A tryptophan sits in a loop at this binding site, on a surface otherwise built largely from helices and rich in lysines. The target is the putative catalytic core domain of a MazG NTP pyrophosphohydrolase from a Gammaproteobacteria bacterium, and the binder is a nanobody.

Target sequence: MTFAKEWKTVQAKIHKNAVDRGFWDNERNEGELIALIHSELSEGLEALRKDLDDDKVPEFKGIEAELADAVIRIMDYAEGYNYRVVEAIEAKMAMNKTRERMHGKKF

Starting nanobody: QVQLVESGGGLVQAGGSLRLSCAASRRTDDILRMAWFRQAPGKEREFVAKINIYTSHATYGDSVKGRFTISRDNAEYLVYLQMDSLKPEDTAVYYCAAEVLIENSDQPYIEMYWGQGTQVTVSS

The two are predicted to dock like this:
Amino acid sequence: MTFAKEWKTVQAKIHKNAVDRGFWDNERNEGELIALIHSELSEGLEALRKDLDDDKVPEFKGIEAELADAVIRIMDYAEGYNYRVVEAIEAKMAMNKTRERMHGKKF
Amino acid sequence: QVQLVESGGGLVQAGGSLRLSCAASRRTDDILRMAWFRQAPGKEREFVAKINIYTSHATYGDSVKGRFTISRDNAEYLVYLQMDSLKPEDTAVYYCAAEVLIENSDQPYIEMYWGQGTQVTVSS
Repeated sequence: MTFAKEWKTVQAKIHKNAVDRGFWDNERNEGELIALIHSELSEGLEALRKDLDDDKVPEFKGIEAELADAVIRIMDYAEGYNYRVVEAIEAKMAMNKTRERMHGKKF
Repeated sequence: QVQLVESGGGLVQAGGSLRLSCAASRRTDDILRMAWFRQAPGKEREFVAKINIYTSHATYGDSVKGRFTISRDNAEYLVYLQMDSLKPEDTAVYYCAAEVLIENSDQPYIEMYWGQGTQVTVSS
């Protein structure tokens, strides 16, 4: 399977779990969903400041767990709104590589 | 496996309306989205609309936005496409599709299932 196919499969499983837990029973506010992603990153910053391990999965550093939580929230959000995040990642990677080569054209 | 049956196609005058239906067999709980695609003669299959089965959030192709509405029956895997303000350019075979999460192996994956299609013809 390609990276995009694997990403979409994980994204679907994450979203199904969120739905099963009732997080999508009511209409969501996209600003709130964005704020919750920010909150995970803020928790990651706090873990770095305190050099914490994760309480629930102690084999990971706190920052590692909070980064994973942020990605999980991004995937759930994207699935719920049919956003094409992994496709956009691949397109942006290709664009950035092309942009680097075009810097040399200043000859 | 998921089986999809479309209905509601036909002949209609420009400016008119049609409602397509798609029924999915209830063989799995893992239908993620249901969608409509269309294919006009000599053209590639074009995305029309999709609906997230869990959230009912809908997404539309640019050519149909504002004229078509995808919806689902709350109690069934039954999806509708309401087509208003029809144009001759909407003439095509319309296909129902379902994105299904398959978890019966070592590696889960997403599979697309397709219906047989229903003809929509919009006359001038």

Every structure and every effect on binding described here was computed, and none was measured. Nanobody residues are numbered sequentially, without an antibody numbering scheme. Each trial mutated the parent, the best design up to that point. Mutated residues are always the nanobody's, and the partners they touch are the target's.

## Trial 1: positions 55, 101 and 103

This trial put tryptophan in place of Thr55, phenylalanine in place of Leu101 and leucine in place of Glu103. Thr55 had rested on the target's loop tryptophan, Trp24, and hydrogen-bonded to the Gly80 backbone. Leu101 had touched Lys13, and Glu103 had formed a salt bridge with Lys16.

With these mutations, the nanobody was predicted to bind much less strongly. No reliable complex emerged. Added bulk and the removal of polar groups were both plausible causes.

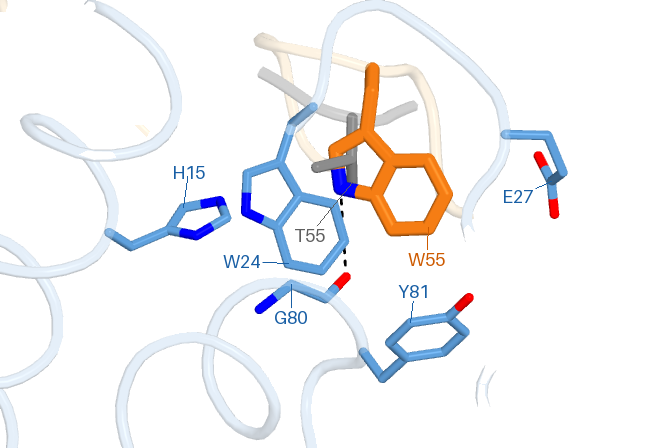
Tryptophan in place of Thr55 near target His15, Trp24 and Gly80, with the old side chain gray, the new one orange and target residues blue. Dashes in these pictures mark polar contacts in a single prediction; the discussion ignores those that don't recur across predictions.

## Trial 2: positions 50 and 55

Proline went in place of Lys50, which had lain against the target's Asn82, and alanine in place of Thr55, the partner of Trp24 and Gly80.

The variant probably bound far worse, according to the prediction. Its placement on the target was uncertain. Proline may have distorted the strand leading into CDR2, while alanine had no hydroxyl to offer Gly80.

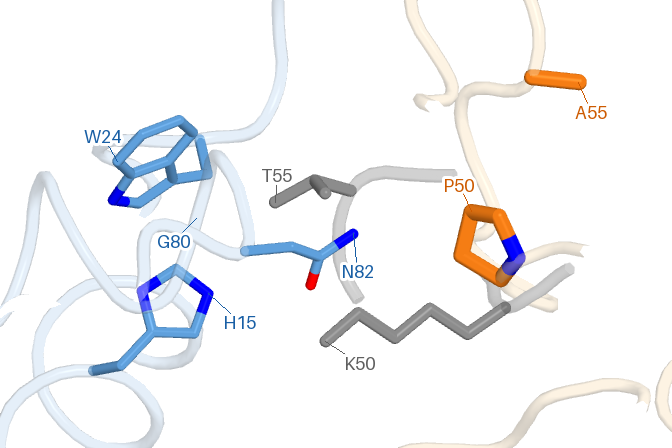
Alanine in place of Thr55 and proline in place of Lys50, laid onto the parent's pose near target Trp24, Gly80 and Asn82.

## Trial 3: position 52

The mutation was glutamine in place of Asn52, which had hydrogen-bonded to the backbone of the target's Glu79.

In its presence, modelled binding appeared enhanced, and the variant became the parent. Gln52 hydrogen-bonded to Glu79 and also lay against Asn82, while the nanobody's Thr55 settled onto Gly80. The extra methylene probably let the same amide chemistry reach more of this polar patch.

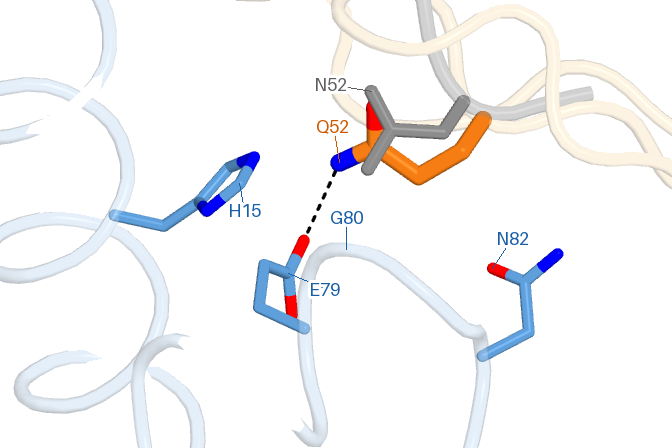
Glutamine in place of Asn52, with target Glu79, Gly80 and Asn82.

## Trial 4: positions 32, 54 and 110

Proline went in place of Leu32, phenylalanine in place of Tyr54 and leucine in place of Ile110. The old residues had covered, respectively, the target's Ala12, His15 and Val19, and Lys8 and Thr9.

Together these were a large setback for predicted binding. Pro32 and Leu110 kept the old partners, and Leu110 added a backbone hydrogen bond to Thr9, but Phe54 touched only Val19. The nanobody's Arg33 and Thr59 both lost hydrogen bonds to Asn82, perhaps because proline reshaped the neighbouring CDR1 backbone.

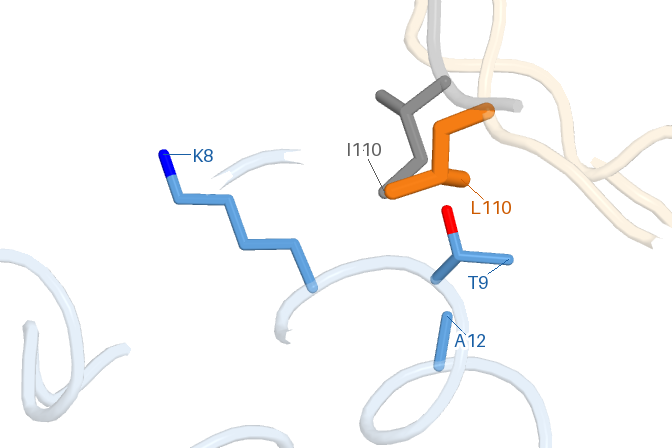
Leucine in place of Ile110, with target Lys8, Thr9 and Ala12.

## Trial 5: positions 33 and 54

Lysine went in place of both Arg33 and Tyr54. The arginine had paired with the target's Glu79 and hydrogen-bonded to Asn82, and the tyrosine had leaned on His15 and Val19.

So mutated, the nanobody was expected to bind far less strongly. No convincing pose was found. Lys54 would have traded a ring for a positive charge near the target's Lys16, although Lys33 could also have contributed.

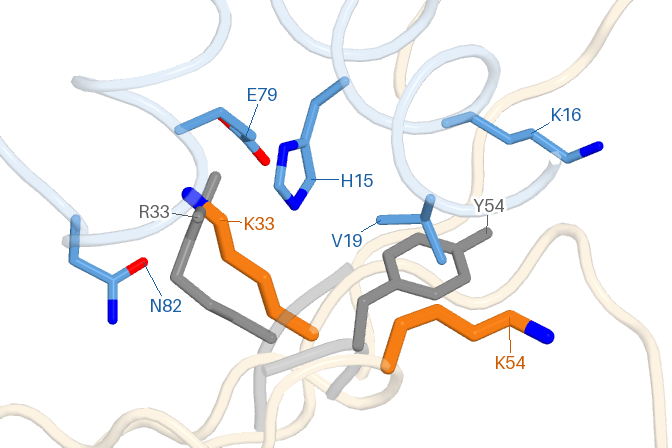
Lysine in place of Arg33 and Tyr54, with target His15, Val19, Glu79 and Asn82.

## Trial 6: positions 55, 59 and 108

This trial put leucine in place of Thr55, valine in place of Thr59 and valine in place of Pro108. The threonines had hydrogen-bonded to the target's Gly80 and Asn82, respectively, and the proline had rested on Thr9 and Lys13.

The triple variant probably bound much worse, by the calculation. It had no dependable pose. Removing the hydroxyls may have left polar target groups unpartnered, and losing proline may have loosened CDR3.

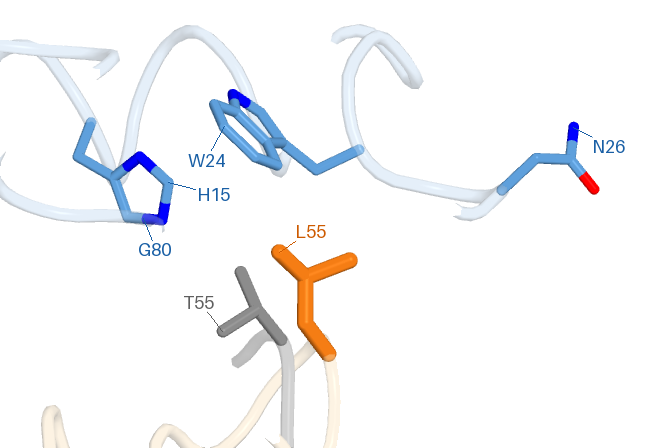
Leucine in place of Thr55, with target His15, Trp24 and Gly80.

## Trial 7: positions 33, 55 and 108

Alanine went in place of Arg33, leucine in place of Thr55 and asparagine in place of Pro108. Arg33 had engaged the target's Glu79 and Asn82, Thr55 its Trp24 and Gly80, and Pro108 its Thr9 and Lys13.

With these present, predicted binding appeared greatly diminished. The complex could not be modelled with confidence. Each CDR had an interface residue altered, so the blame could not be assigned, though alanine certainly could not form the salt bridge.

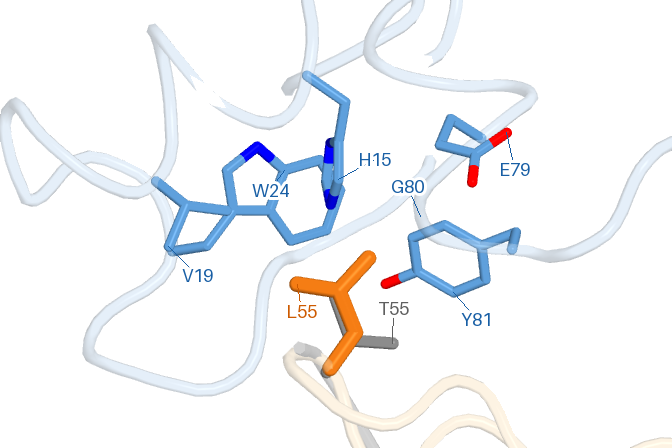
Leucine in place of Thr55, laid onto the parent's pose near target Trp24, Glu79 and Gly80.

## Trial 8: positions 50 and 57

Threonine went in place of Lys50, which had touched the target's Asn82, and valine in place of His57. The histidine had lain against Tyr81 and Asn82, with a backbone hydrogen bond to the latter.

Introduced together, they were an improvement for computed binding, and both were carried forward. Thr50 still touched Asn82, and Val57 kept Tyr81 and the backbone bond. The nanobody's Arg33 gained a hydrogen bond to the Glu79 backbone. Smaller, beta-branched residues suit strands and may have allowed a closer fit, but their separate effects were unknown.

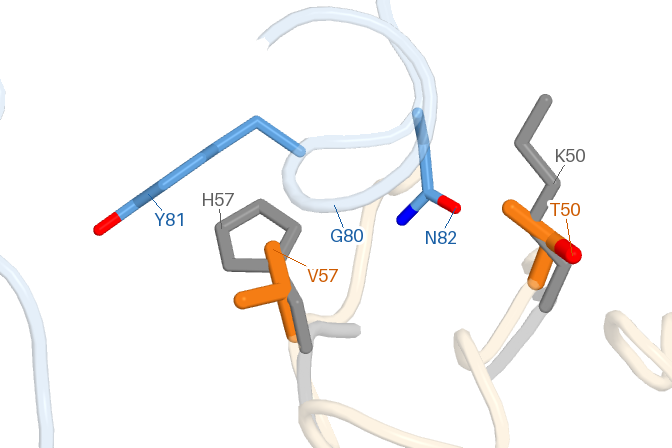
Valine in place of His57 and threonine in place of Lys50, with target Gly80, Tyr81 and Asn82.

## Trial 9: positions 32, 57 and 110

This trial put glutamine in place of Leu32, histidine back in place of Val57 and arginine in place of Ile110. The old side chains had contacted, respectively, the target's Ala12, Tyr81, and Lys8 and Thr9.

Changed in this way, the nanobody was predicted to bind far less strongly. No trustworthy pose resulted. Histidine had been accommodated earlier, so suspicion fell more on the others, particularly a positive arginine beside Lys8.

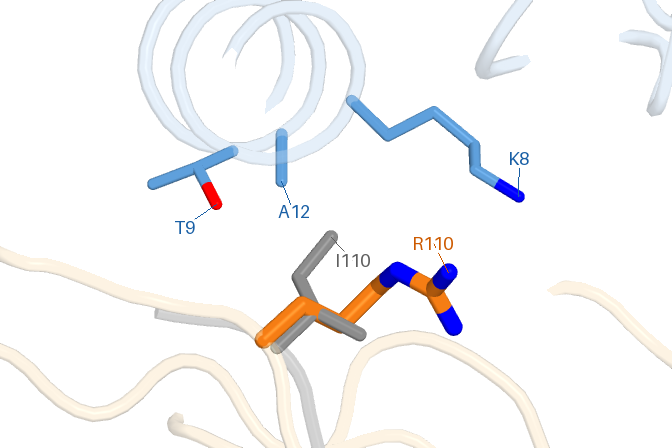
Arginine in place of Ile110, with target Lys8, Thr9 and Ala12.

## Trial 10: positions 30, 32 and 109

Glutamate went in place of Asp30, tyrosine in place of Leu32 and threonine in place of Tyr109. Asp30 by then only grazed the target's Lys16, while Leu32 touched Ala12 and Tyr109 touched Met1.

This variant probably bound better, by the prediction, and became the parent. Glu30 lay against Lys16, Tyr32 spanned Ala12 and Glu79, and Thr109 merely brushed the target. The nanobody's Leu101 picked up Lys13, and its Ile110 gained Lys5 and a backbone hydrogen bond to Thr9, although Arg33 lost its bond to the Glu79 backbone. Longer reach in CDR1 and a reseated CDR3 could both have helped.

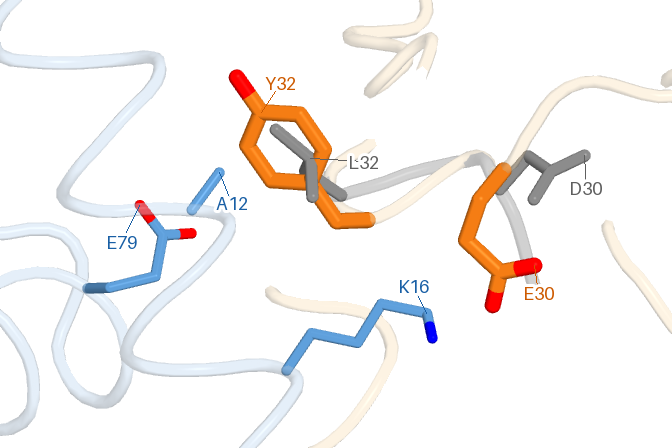
Tyrosine in place of Leu32 and glutamate in place of Asp30, with target Ala12, Lys16 and Glu79.

## Trial 11: position 101

The mutation was proline in place of Leu101, which had covered the target's Ala12 and Lys13.

In its presence, computed binding appeared sharply diminished. The nanobody found no well-defined placement. Proline probably fell short of the helix surface that leucine had reached, and may also have bent CDR3.

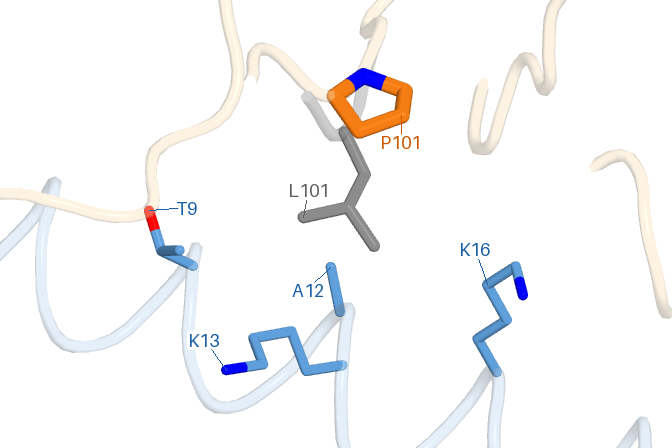
Proline in place of Leu101, laid onto the parent's pose near target Ala12 and Lys13.

## Trial 12: position 33

Lysine went in place of Arg33, which had bridged the target's Glu79 and Asn82.

On its own, this was a setback for predicted binding. Lys33 kept the salt bridge to Glu79 but lost the hydrogen bond to Asn82. Charge alone seemed insufficient, and arginine's longer reach and flat guanidinium group probably fitted the spot better.

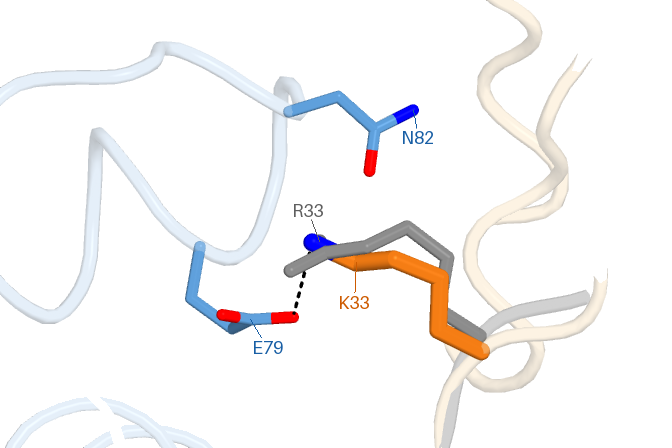
Lysine in place of Arg33, with target Glu79 and Asn82.

## Trial 13: position 54

Phenylalanine went in place of Tyr54, whose side chain had rested on the target's His15 and Val19.

With this mutation, the nanobody was expected to bind about as strongly, and the parent was retained. Phe54 kept Val19 and let go of His15. The ring apparently mattered more than the hydroxyl, which suggested that the large loss in trial 4 involved the other mutations.

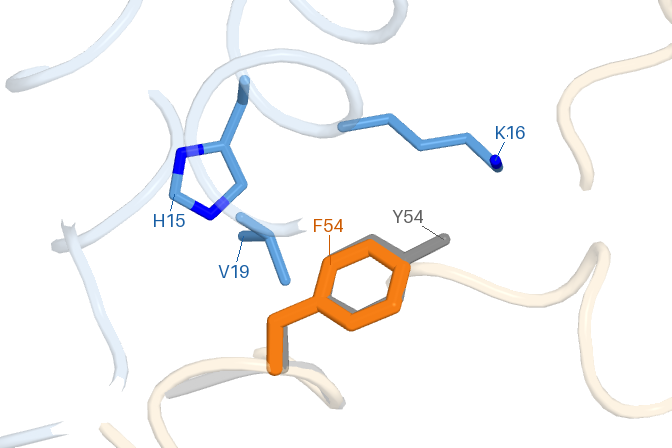
Phenylalanine in place of Tyr54, with target His15, Lys16 and Val19.

## Trial 14: positions 33 and 55

This trial put lysine in place of Arg33, the partner of the target's Glu79 and Asn82, and serine in place of Thr55, the partner of Trp24 and Gly80.

The variant probably bound worse, as modelled. Lys33 this time held both partners, so the missing bond in trial 12 may not have been the whole explanation. Ser55 kept Trp24 but turned from Gly80 to hydrogen-bond with His15. The nanobody's Glu30 gained a salt bridge to Lys16, while its Val57 lost the backbone bond to Asn82. Since lysine alone had also scored as a loss, serine's own effect was unclear.

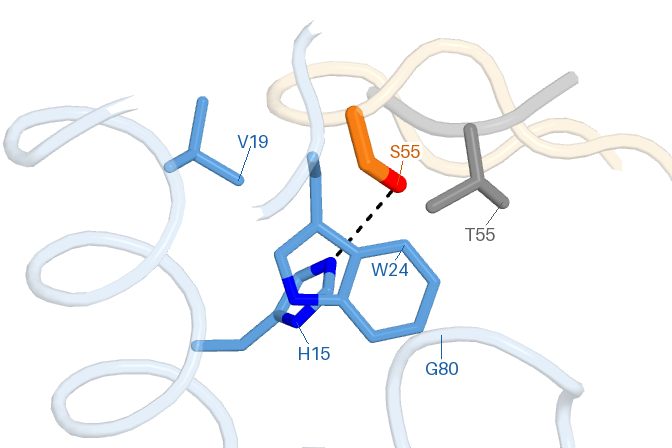
Serine in place of Thr55, with target His15, Trp24 and Gly80.

## Trial 15: positions 54 and 109

Histidine went in place of Tyr54, which had touched the target's His15 and Val19, and asparagine in place of Thr109, which had skimmed Met1, Lys5 and Thr9.

With both present, predicted binding appeared diminished. His54 kept only Val19, Asn109 remained peripheral, and the nanobody's Glu30 slipped off Lys16. Phenylalanine had given up His15 without evident cost, so histidine's smaller, more polar ring was a likelier cause, though asparagine could not be excluded.

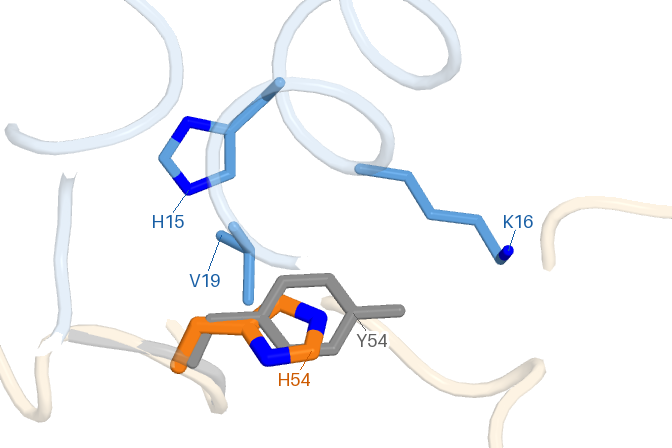
Histidine in place of Tyr54, with target His15, Lys16 and Val19.

## Trial 16: position 110

Serine went in place of Ile110, which had nestled among the target's Lys5, Lys8 and Thr9, with backbone hydrogen bonds to Lys5 and Thr9.

Introduced alone, it was a severe setback for computed binding. No credible complex remained. Lysine stems and a threonine methyl make a greasy surface, and serine was probably too small and polar to cover it.

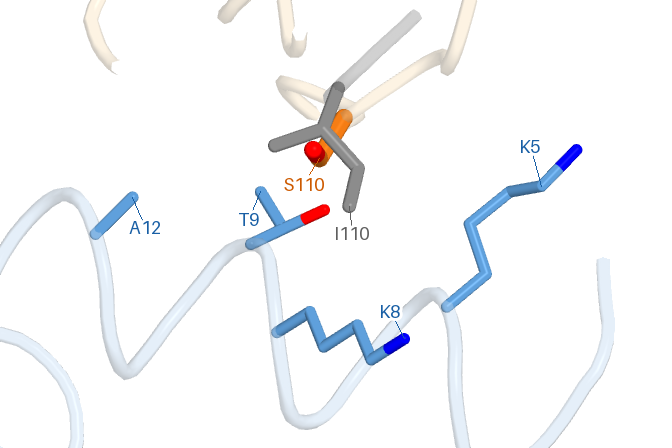
Serine in place of Ile110, with target Lys5, Lys8 and Thr9.

## Trial 17: positions 32 and 50

Glutamate went in place of Tyr32, which had spanned the target's Ala12 and Glu79, and serine in place of Thr50, which had touched Asn82.

Carrying these, the nanobody was predicted to bind much less strongly. Glu32 kept Ala12 but brought its negative charge close to Glu79. Ser50 hydrogen-bonded to Asn82 and the nanobody's Glu99 paired with Lys8, while its Tyr54 lost His15 and its Ile110 lost packing against Lys5. Repulsion probably outweighed the new bonds, though serine's share was not isolated.

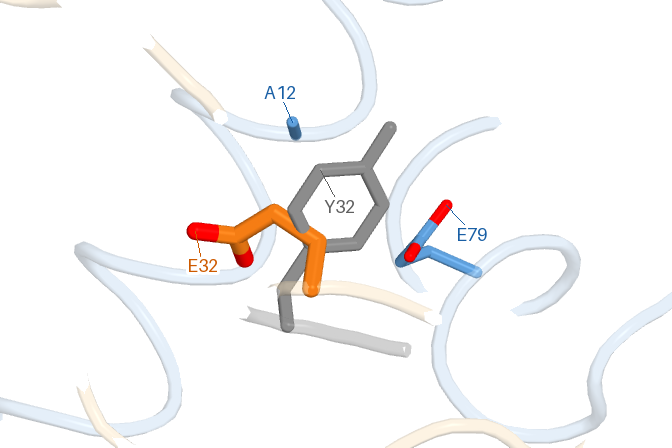
Glutamate in place of Tyr32, with target Ala12 and Glu79.

## What this target wants

The best design came from trial 10 and carried Glu30, Tyr32, Thr50, Gln52, Val57 and Thr109. It had a confidently modelled interface and was predicted to bind far better than the starting nanobody.

Final nanobody: QVQLVESGGGLVQAGGSLRLSCAASRRTDEIYRMAWFRQAPGKEREFVATIQIYTSVATYGDSVKGRFTISRDNAEYLVYLQMDSLKPEDTAVYYCAAEVLIENSDQPTIEMYWGQGTQVTVSS

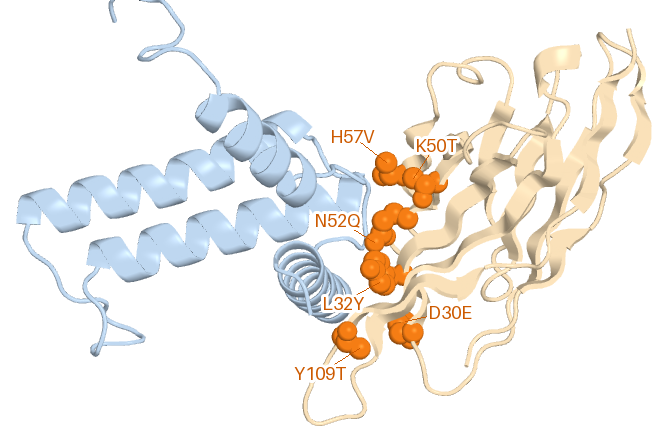
The whole final complex, with the target pale blue, the nanobody pale orange and the side chains that differ from the start as orange spheres.

Around the target's Glu79 and Asn82, the predictions favored long polar side chains from the binder: arginine at 33 and glutamine at 52. The best design supported them with compact Thr50 and Val57, and with Thr59 hydrogen-bonded to Asn82. Against the target's Trp24 and Gly80 it kept Thr55, although no replacement there was tested alone.

On the target's helical surface, the predictions favored hydrophobic cover: isoleucine at binder position 110 among Lys5, Lys8 and Thr9, leucine at 101 over Ala12 and Lys13, and tyrosine or phenylalanine at 54 on Val19. The binder's Tyr32 reached from Ala12 to Glu79, while its acidic residues met target lysines, Glu30 and Glu103 at Lys16 and Glu111 at Lys5.

The clearest things to avoid, as predicted from single mutations, were serine at 110, proline at 101 and lysine at 33. Combined mutations also argued, less directly, against other new prolines, bulky residues at 55, an acid facing Glu79 and positive charges beside the target's lysines.